# A nanobody against an EthD family reductase

The target is an EthD family reductase from an unclassified Desulfovibrio, and the sequence used may be one domain of the protein. The binding site combines helical surface, strand residues and a loop.

Target sequence: MALKVIISYDGTGKDRFDRGYYCKNHIPHVRRVWEPFGLLDIRPFFPGIEREAQGTICISQCVFKDKAAMEAAFAAPGTQELMDDIPNFTDLPMQAGILSAMES

Starting nanobody (VHH) sequence: QVQLVESGGGLVQAGGSLRLSCAASGIKFFLYITAWYRQDPGKQRALVARITFLGSTTYDDSVKGRFTISRDNAKNTVHLQMNSLKPEDTAVYYCNALRKSTGEDYWGQGTQVTVSS

Backbone model:
Amino acid sequence: MALKVIISYDGTGKDRFDRGYYCKNHIPHVRRVWEPFGLLDIRPFFPGIEREAQGTICISQCVFKDKAAMEAAFAAPGTQELMDDIPNFTDLPMQAGILSAMES
Amino acid sequence: QVQLVESGGGLVQAGGSLRLSCAASGIKFFLYITAWYRQDPGKQRALVARITFLGSTTYDDSVKGRFTISRDNAKNTVHLQMNSLKPEDTAVYYCNALRKSTGEDYWGQGTQVTVSS
């Protein structure tokens, strides 16, 4: 059963978030590390918020083939490299959540 | 400078609950594997619960079903909810943050948990 995970960053329009680096560098890095473990898709979204409003400024939807695949990917040695890459595009903390409440 | 500060320990009757908290300054917990360890007098620290930077958890068998580790990346805190406490849970509990890529391995000062029968 495919599993959706939301990766998100909350802040304002004034917080540093390098969208170009994220899309051109970070997302491909995530694919290289997690696809061997069953990542099926990852898509970034940049919600529109007013410049000074607090809200979600970036969302990435990850789709894994199942929960076991997700857990293996999260435990992989290469996942530390993905976390270490975050300061290259933002100072905001990463949030992660599993989307399971709505029957797929 | 990096500090991990534990709180929430104390004396509690068997069957009771405590919530331990660990607050970090100088680091962001989401970059680290974080854990709670316990130490009995004269022994080495032993793993109680671990949470990875993406939220996967592992527990020592003796605490499964009774303890829950959690992390709040926005508040930069890690917690250990301790339910159905037993006298055997009496120990000093330590917060730990590990980042293997840099070799960083940080520890708090410890908080005493004492469970009376």
């Amino acid at each position: 059963m495919a599993l959706k995970v939301i990766i998100s960053y909350d802040g304002t329009g004034k917080d540093r978030f390098d969208r170009g680096y994220y899309c051109k560098n970070h997302i491909p890095h995530v694919r290289r590390v997690w696809e061997p473990f069953g990542l099926l898709d990852i898509r970034p979204f940049f919600p529109g918020i007013e410049r000074e409003a607090q809200g979600t400024i970036c969302i990435s939807q990850c789709v894994f083939k199942d929960k076991a695949a997700m857990e293996a990917a999260f435990a992989a040695p290469g996942t530390q490299e993905l976390m270490d890459d975050i300061p290259n595009f933002t100072d905001l903390p990463m949030q992660a959540g599993i989307l399971s409440a709505m029957e797929s | 400078q990096v500090q991990l500060v534990e709180s929430g320990g104390g004396l509690v009757q068997a069957g009771g609950s405590l919530r331990l908290s660990c607050a970090a300054s100088g680091i962001k917990f989401f970059l680290y594997i974080t854990a709670w360890y316990r130490q009995d007098p004269g022994k080495q620290r032993a793993l109680v619960a671990r949470i990875t930077f993406l939220g996967s958890t592992t527990y020592d068998d003796s605490v499964k079903g009774r303890f829950t580790i959690s992390r709040d990346n926005a508040k930069n805190t890690v917690h250990l909810q301790m339910n159905s406490l037993k006298p055997e849970d009496t120990a000093v509990y330590y917060c730990n943050a590990l980042r293997k890529s840099t070799g960083e391995d940080y520890w708090g000062q410890g908080t005493q948990v004492t469970v009376s029968s």

Numbering runs sequentially along each chain and follows no antibody scheme. The structures here are computed rather than measured, as is every verdict on whether a swap strengthens, weakens or maintains binding.

In the starting model, the binder's CDR1 sets F30 against target I86 and P93, and L31 against M83, while the L31 backbone hydrogen-bonds to Q80. In CDR2, F53 and L54 lie on largely nonpolar surface. From CDR3, R99 and S101 reach target D84, and framework residue N73 hydrogen-bonds to the backbone of target M94. Each variant is made from the best design so far and compared with it.

## The hydrophobic patch and target D84

The first variant carries L54F in CDR2, and the modelled interaction gets stronger. Leucine rests on target W34, F74 and M94. Phenylalanine keeps these partners and also reaches I7, M83 and A96, so the larger ring probably fills a hydrophobic pocket that leucine only partly occupies. F54 is carried forward.

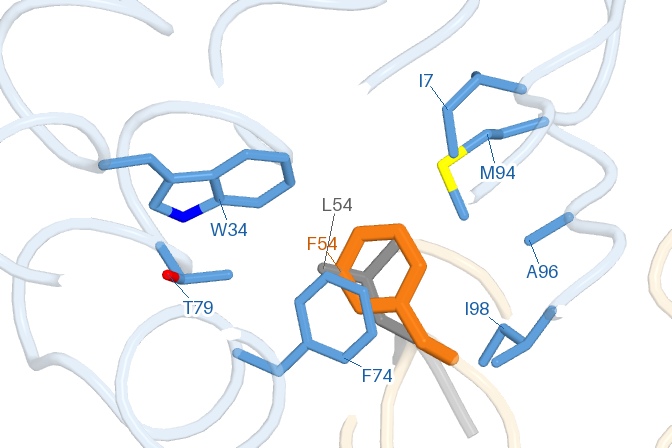
L54F, with the old side chain in gray, the new one in orange and target residues, including I7, W34, F74 and M94, in blue. Here and below, any dashes link polar atoms that lie close in one sampled model; only those that persist from model to model count as bonds in the text.

R99P, in CDR3, is expected to hurt badly. Arginine forms a salt bridge with target D84, whereas the proline variant cannot be placed on the target with confidence. Proline removes the charge and constrains the backbone, and either could be responsible. R99 stays.

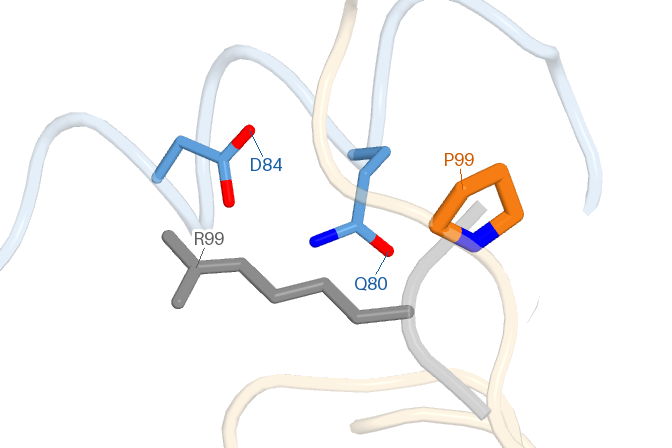
R99P beside target Q80 and D84.

With F54V in CDR2, the modelled interaction gets much weaker. Valine still touches target F74, M94 and A96 but loses I7, W34 and M83. Hydrophobic character alone seems insufficient when the side chain is too short to span the pocket.

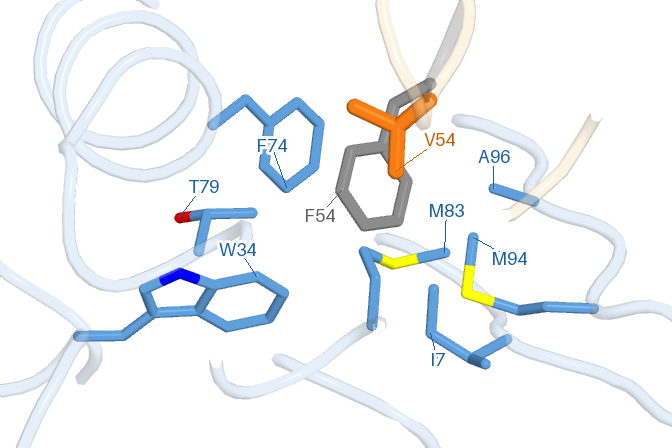
F54V among target I7, W34, F74, M83, M94 and A96.

Next door, F53M is also predicted to hurt greatly. Phenylalanine covers target T79, Q80 and M83. Methionine keeps only Q80 and M83, and the binder's F54 picks up T79. A flexible chain may be a poor substitute for a broad, rigid ring on this helical surface.

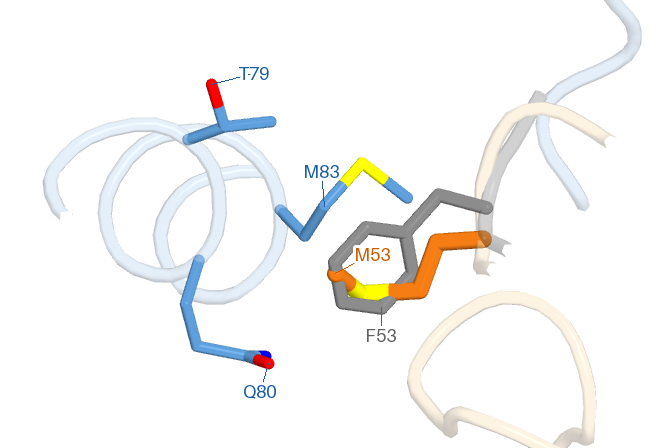
F53M against target T79, Q80 and M83.

Combining F53V in CDR2 with S101G in CDR3 greatly weakens the modelled interaction. No reliable binding geometry emerges. The swaps remove both the ring lying on target T79, Q80 and M83 and the serine side chain at a position that touches Q80 and hydrogen-bonds to D84. Their separate costs are unknown.

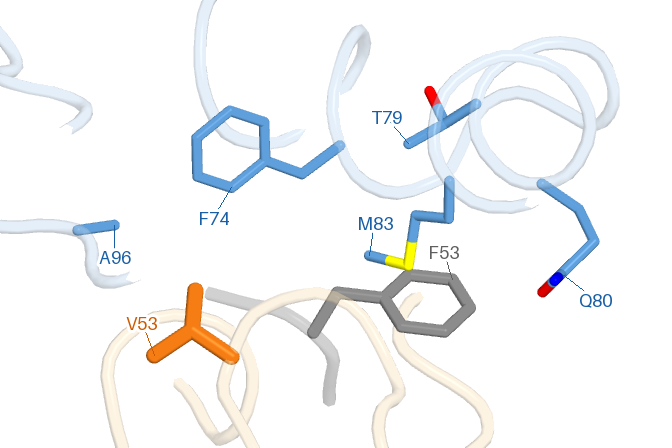
F53V with target T79, Q80, M83 and nearby residues.

R99D, back in CDR3, is expected to hurt severely. The salt bridge to target D84 loses its positive partner, and the model finds no convincing arrangement. Aspartate would bring a negative charge toward another, which plausibly adds repulsion to the lost attraction.

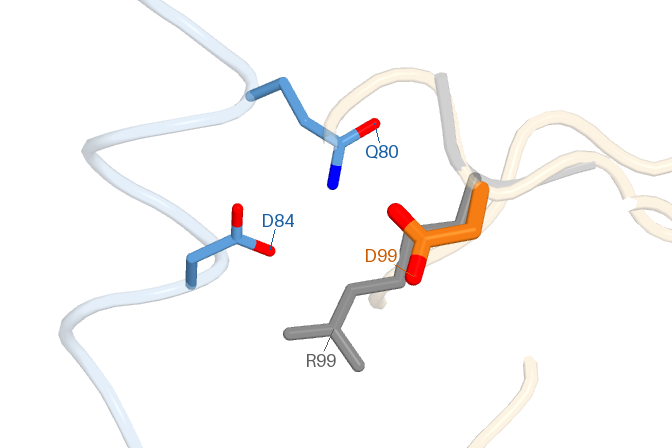
R99D near target Q80 and D84, with the variant laid onto the earlier design's pose.

When L31S in CDR1 accompanies F54A in CDR2, the modelled interaction becomes far weaker. Serine gives up the leucine side chain that lies on target M83, and alanine leaves only a methyl group in place of the pocket-filling ring. The binder's placement becomes uncertain. The earlier valine result makes F54A a reasonable suspect, but this variant cannot apportion the loss.

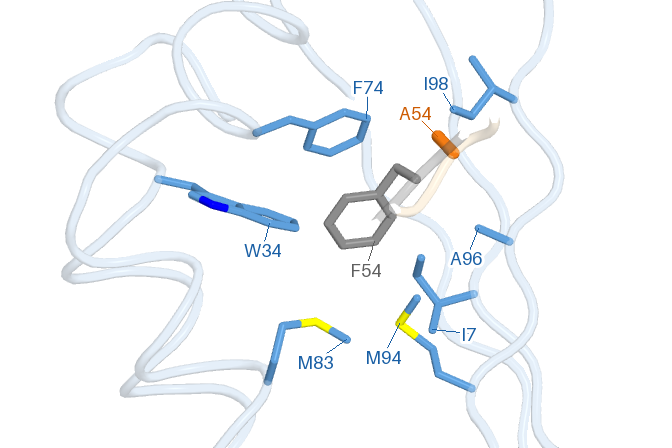
F54A overlaid on the earlier design's pose, among target residues including W34, F74, M83 and M94.

## The rim of the site and the target loop

F30Y in CDR1 together with S56M in CDR2 is expected to help. Tyrosine lies on target I86 and P93, just as phenylalanine does. Serine 56 has no persistent partner, whereas methionine reaches target E71 and F74, extending the interface with a long nonpolar chain. That added contact is a plausible source of the gain, though neither swap is tested alone. Both enter the best design so far.

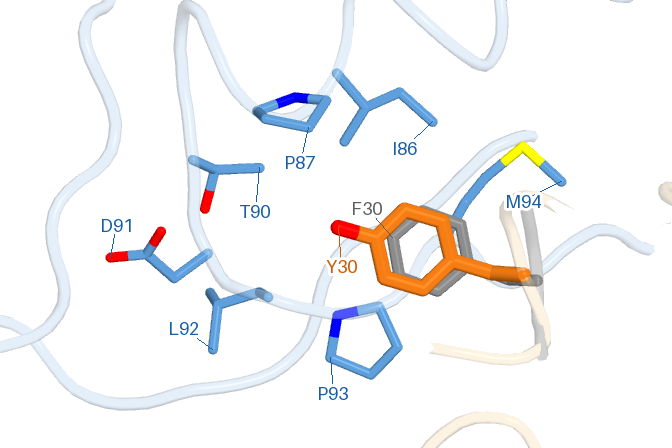
F30Y beside target I86, P87, P93 and M94.

Under R99L in CDR3, the modelled interaction weakens sharply. Leucine offers bulk but cannot form a salt bridge with target D84, and the complex has no dependable pose. Since leucine lacks both proline's backbone constraint and aspartate's negative charge, losing arginine itself looks like the common cause.

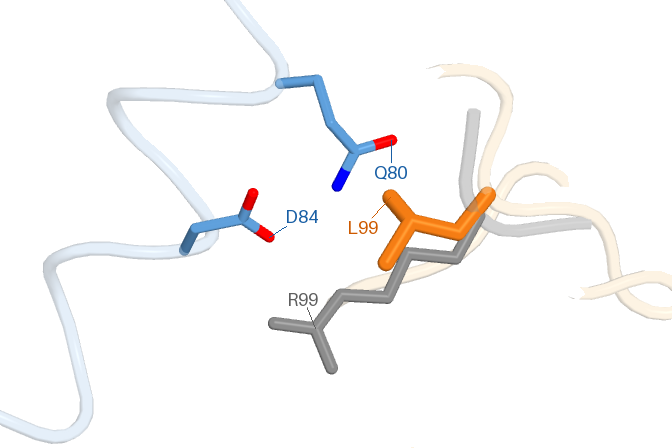
R99L near target Q80 and D84, superimposed on the earlier design's pose.

The CDR1 swap Y30H strengthens the modelled interaction. Histidine retains tyrosine's contacts with target I86 and P93, and it also touches M94 and hydrogen-bonds to that residue's backbone. Nearby, binder K28 gains a hydrogen bond to the backbone of target D91, and binder L31 reaches P87. The smaller ring, with its hydrogen-bonding nitrogens, appears to let CDR1 settle closer against the target loop. H30 is kept.

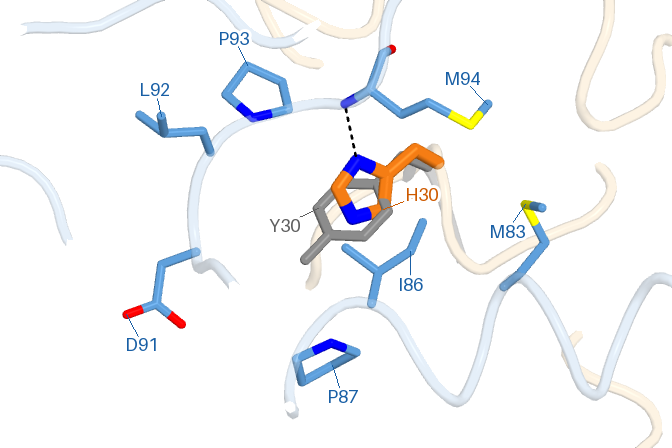
Y30H with target I86, P87, D91, P93 and M94.

Pairing H30Y with T34N, both in CDR1, is expected to hurt. Tyrosine stays on target I86 and P93 but loses the packing and hydrogen bond at M94. Binder L31 leaves P87, while F54 gains T79. Neither threonine nor asparagine at binder position 34 has a lasting target contact. The result agrees with the previous comparison of histidine and tyrosine, although T34N could contribute indirectly. H30 and T34 remain.

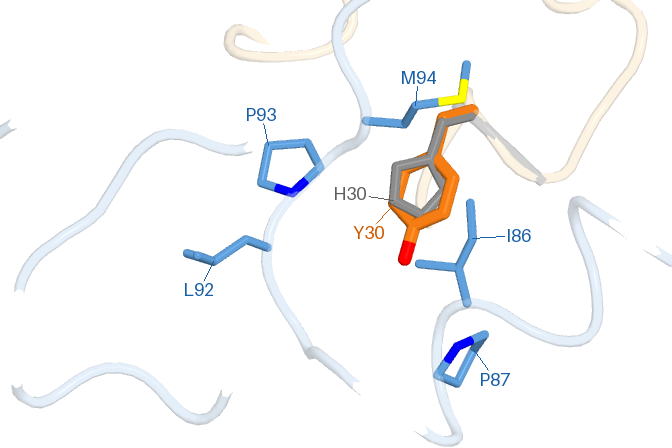
H30Y next to target I86, P93 and M94.

## Around target Q80 and D84

For K100L in CDR3, the modelled interaction is much weaker. Lysine only grazes target Q80. With leucine, the backbone at this position hydrogen-bonds to Q80, while binder H30 loses its packing against M94. These small shifts do not readily explain so large a drop, and they show that a new hydrogen bond is no guarantee of improvement.

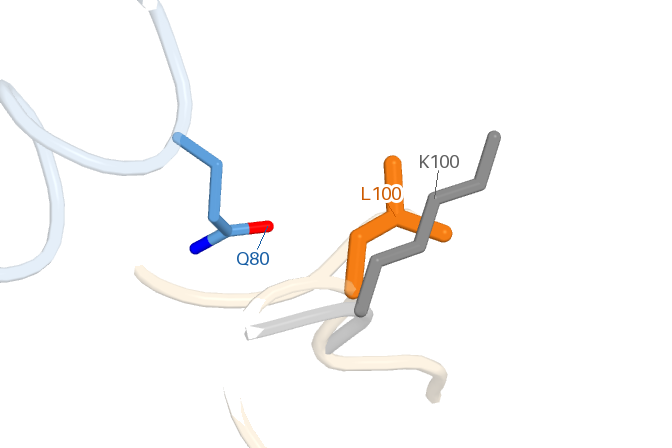
K100L beside target Q80.

S101P, at the next CDR3 position, is predicted to hurt a great deal. Serine hydrogen-bonds to target D84, and with proline the model no longer settles on a trustworthy complex. Proline has neither a hydroxyl nor a backbone NH to donate, and it may also distort the loop that presents R99.

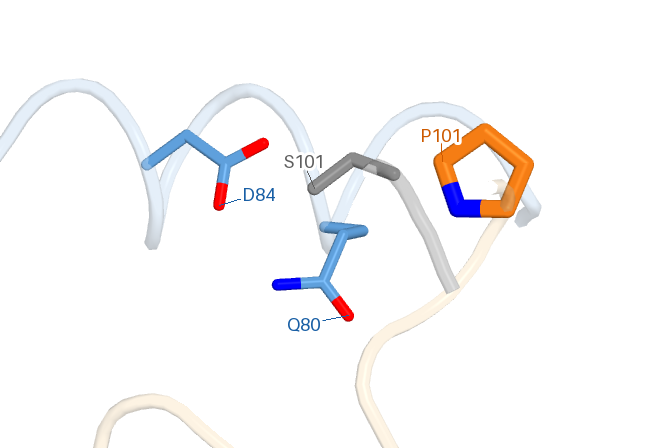
S101P placed on the earlier design's pose, near target Q80 and D84.

The conservative pair L31I in CDR1 and R99K in CDR3 makes the modelled interaction far weaker. Isoleucine preserves the backbone hydrogen bond to target Q80 and the contact with M83, but loses P87. Lysine maintains the salt bridge to D84 and also touches Q80. The cost could lie in isoleucine's different branching, in lysine's more limited hydrogen bonding compared with arginine, or in both. Keeping the salt bridge is not enough to preserve the prediction.

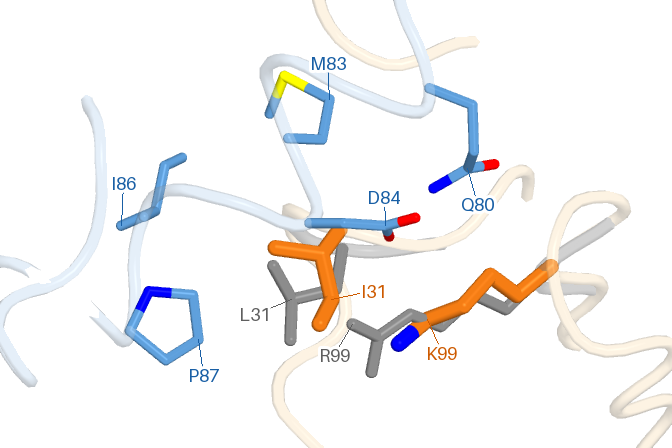
L31I and R99K with target Q80, M83, D84 and P87.

## The pocket and the helix beside it

F54V, now made in CDR2 of the design containing H30 and M56, is again expected to hurt heavily. Valine reaches only target F74 and A96, giving up I7, W34, M83 and M94. The changes at the rim apparently cannot compensate for an underfilled pocket.

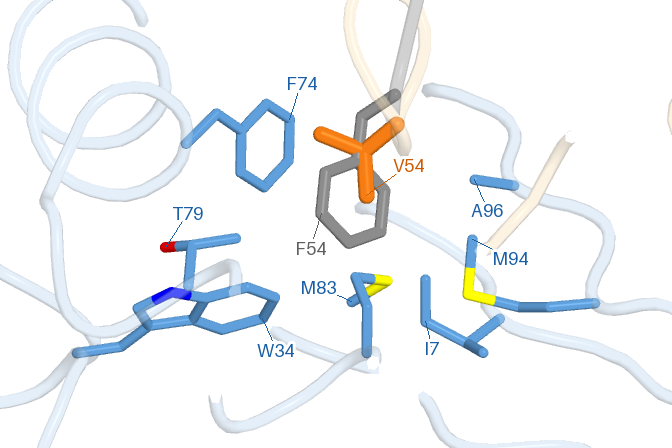
F54V with target I7, W34, F74, M83, M94 and A96.

L31R in CDR1 leaves the modelled interaction greatly weakened. Arginine keeps leucine's contacts with target M83 and P87, as well as the backbone hydrogen bond to Q80, but binder K28 loses its bond to the D91 backbone. Contacts alone explain little here. One possibility is that a charged group is costly to hold beside these nonpolar residues.

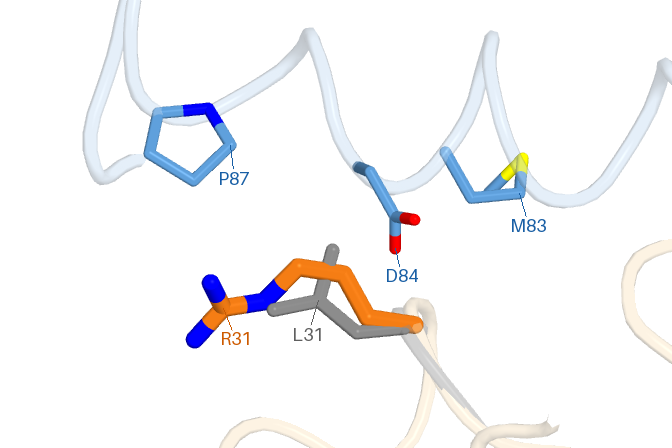
L31R near target M83, D84 and P87.

Repeating R99D in CDR3 on the current design is expected to hurt severely, as before. Aspartate cannot replace arginine's salt bridge with target D84, and the binder again lacks a well-defined position. Even with its additional contacts elsewhere, the design seems to depend on this charge pairing.

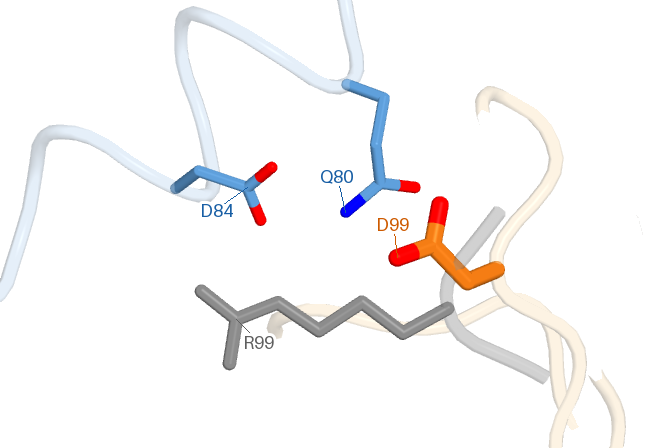
R99D alongside target Q80 and D84.

With F53Y and F54W together in CDR2, the modelled interaction gets much weaker. Tyrosine adds a hydroxyl to the ring that covers target T79, Q80 and M83, and tryptophan enlarges the ring that sits by W34 and F74. No credible pose results. Crowding is plausible, but neither swap can be singled out.

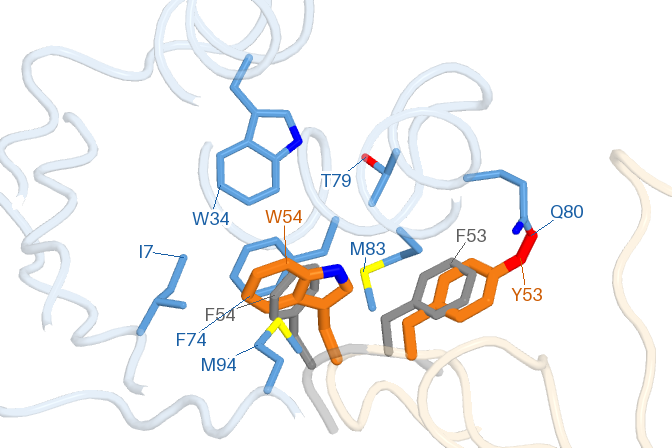
F53Y and F54W among target W34, F74, T79, Q80, M83 and nearby residues.

The CDR2 swap F53L is expected to hurt greatly. Leucine touches target T79, Q80 and M83, as phenylalanine does, and binder F54 gains T79. Farther away, however, binder H30 loses both its packing and its hydrogen bond at M94, and L31 loses P87. As with methionine, a non-aromatic side chain seems to fit this surface less well, here perhaps shifting the binder enough to loosen CDR1.

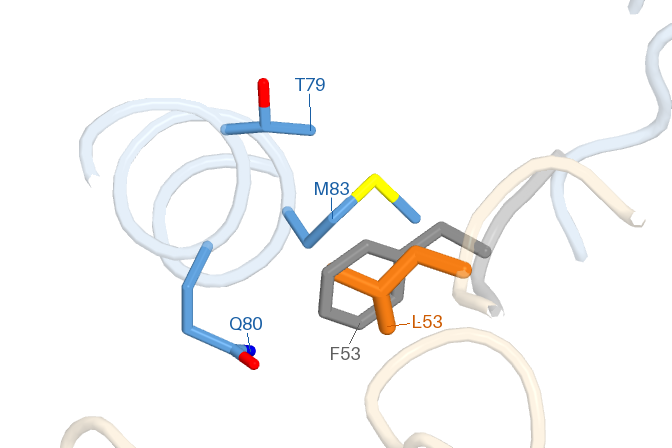
F53L against target T79, Q80 and M83.

## The whole interface

The best design overall is the one reached with Y30H, which differs from the start by F30H, L54F and S56M. Its modelled interaction is far stronger than that of the starting nanobody, and its interface is predicted with confidence.

Final sequence: QVQLVESGGGLVQAGGSLRLSCAASGIKFHLYITAWYRQDPGKQRALVARITFFGMTTYDDSVKGRFTISRDNAKNTVHLQMNSLKPEDTAVYYCNALRKSTGEDYWGQGTQVTVSS

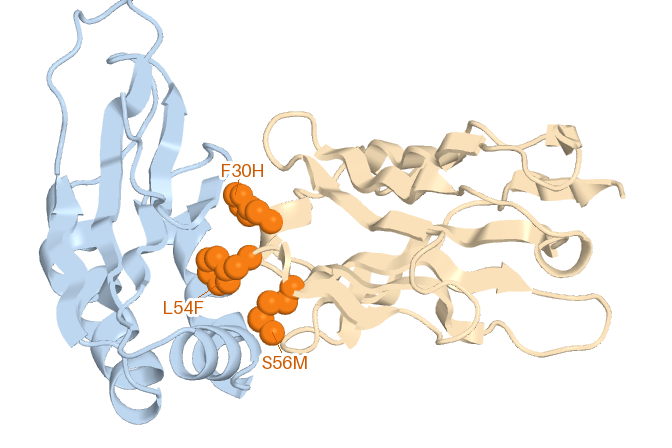
The final complex, with the target in pale blue, the binder in pale orange and the side chains that differ from the start as orange spheres.

At the hydrophobic centre, the predictions favor phenylalanine at both binder positions 53 and 54. F54 fills the pocket formed by target I7, W34, F74, M83, M94 and A96, where leucine does less well and valine far less well. F53 covers T79, Q80 and M83, and neither methionine nor leucine replaces it. Enlarging both rings at once is also disfavored.

At target D84, they favor binder R99 for the salt bridge and S101 for a hydrogen bond. Acidic or nonpolar residues at 99, proline at 101 and leucine in place of K100 are best avoided. Lysine at 99 is tested only in a pair that fares poorly.

Along the target loop, the models prefer histidine to tyrosine at binder position 30, where it both packs and hydrogen-bonds to the M94 backbone. Binder K28 and N73 supply further hydrogen bonds to the loop's backbone, though neither is varied. Position 31 favors nonpolar leucine over arginine against target M83 and P87. M56 extends the contact to E71 and F74, with its own contribution untested.

Overall, the predictions favor well-fitted aromatic rings at the centre, an arginine facing D84, and polar groups positioned to meet the exposed backbone of the target loop.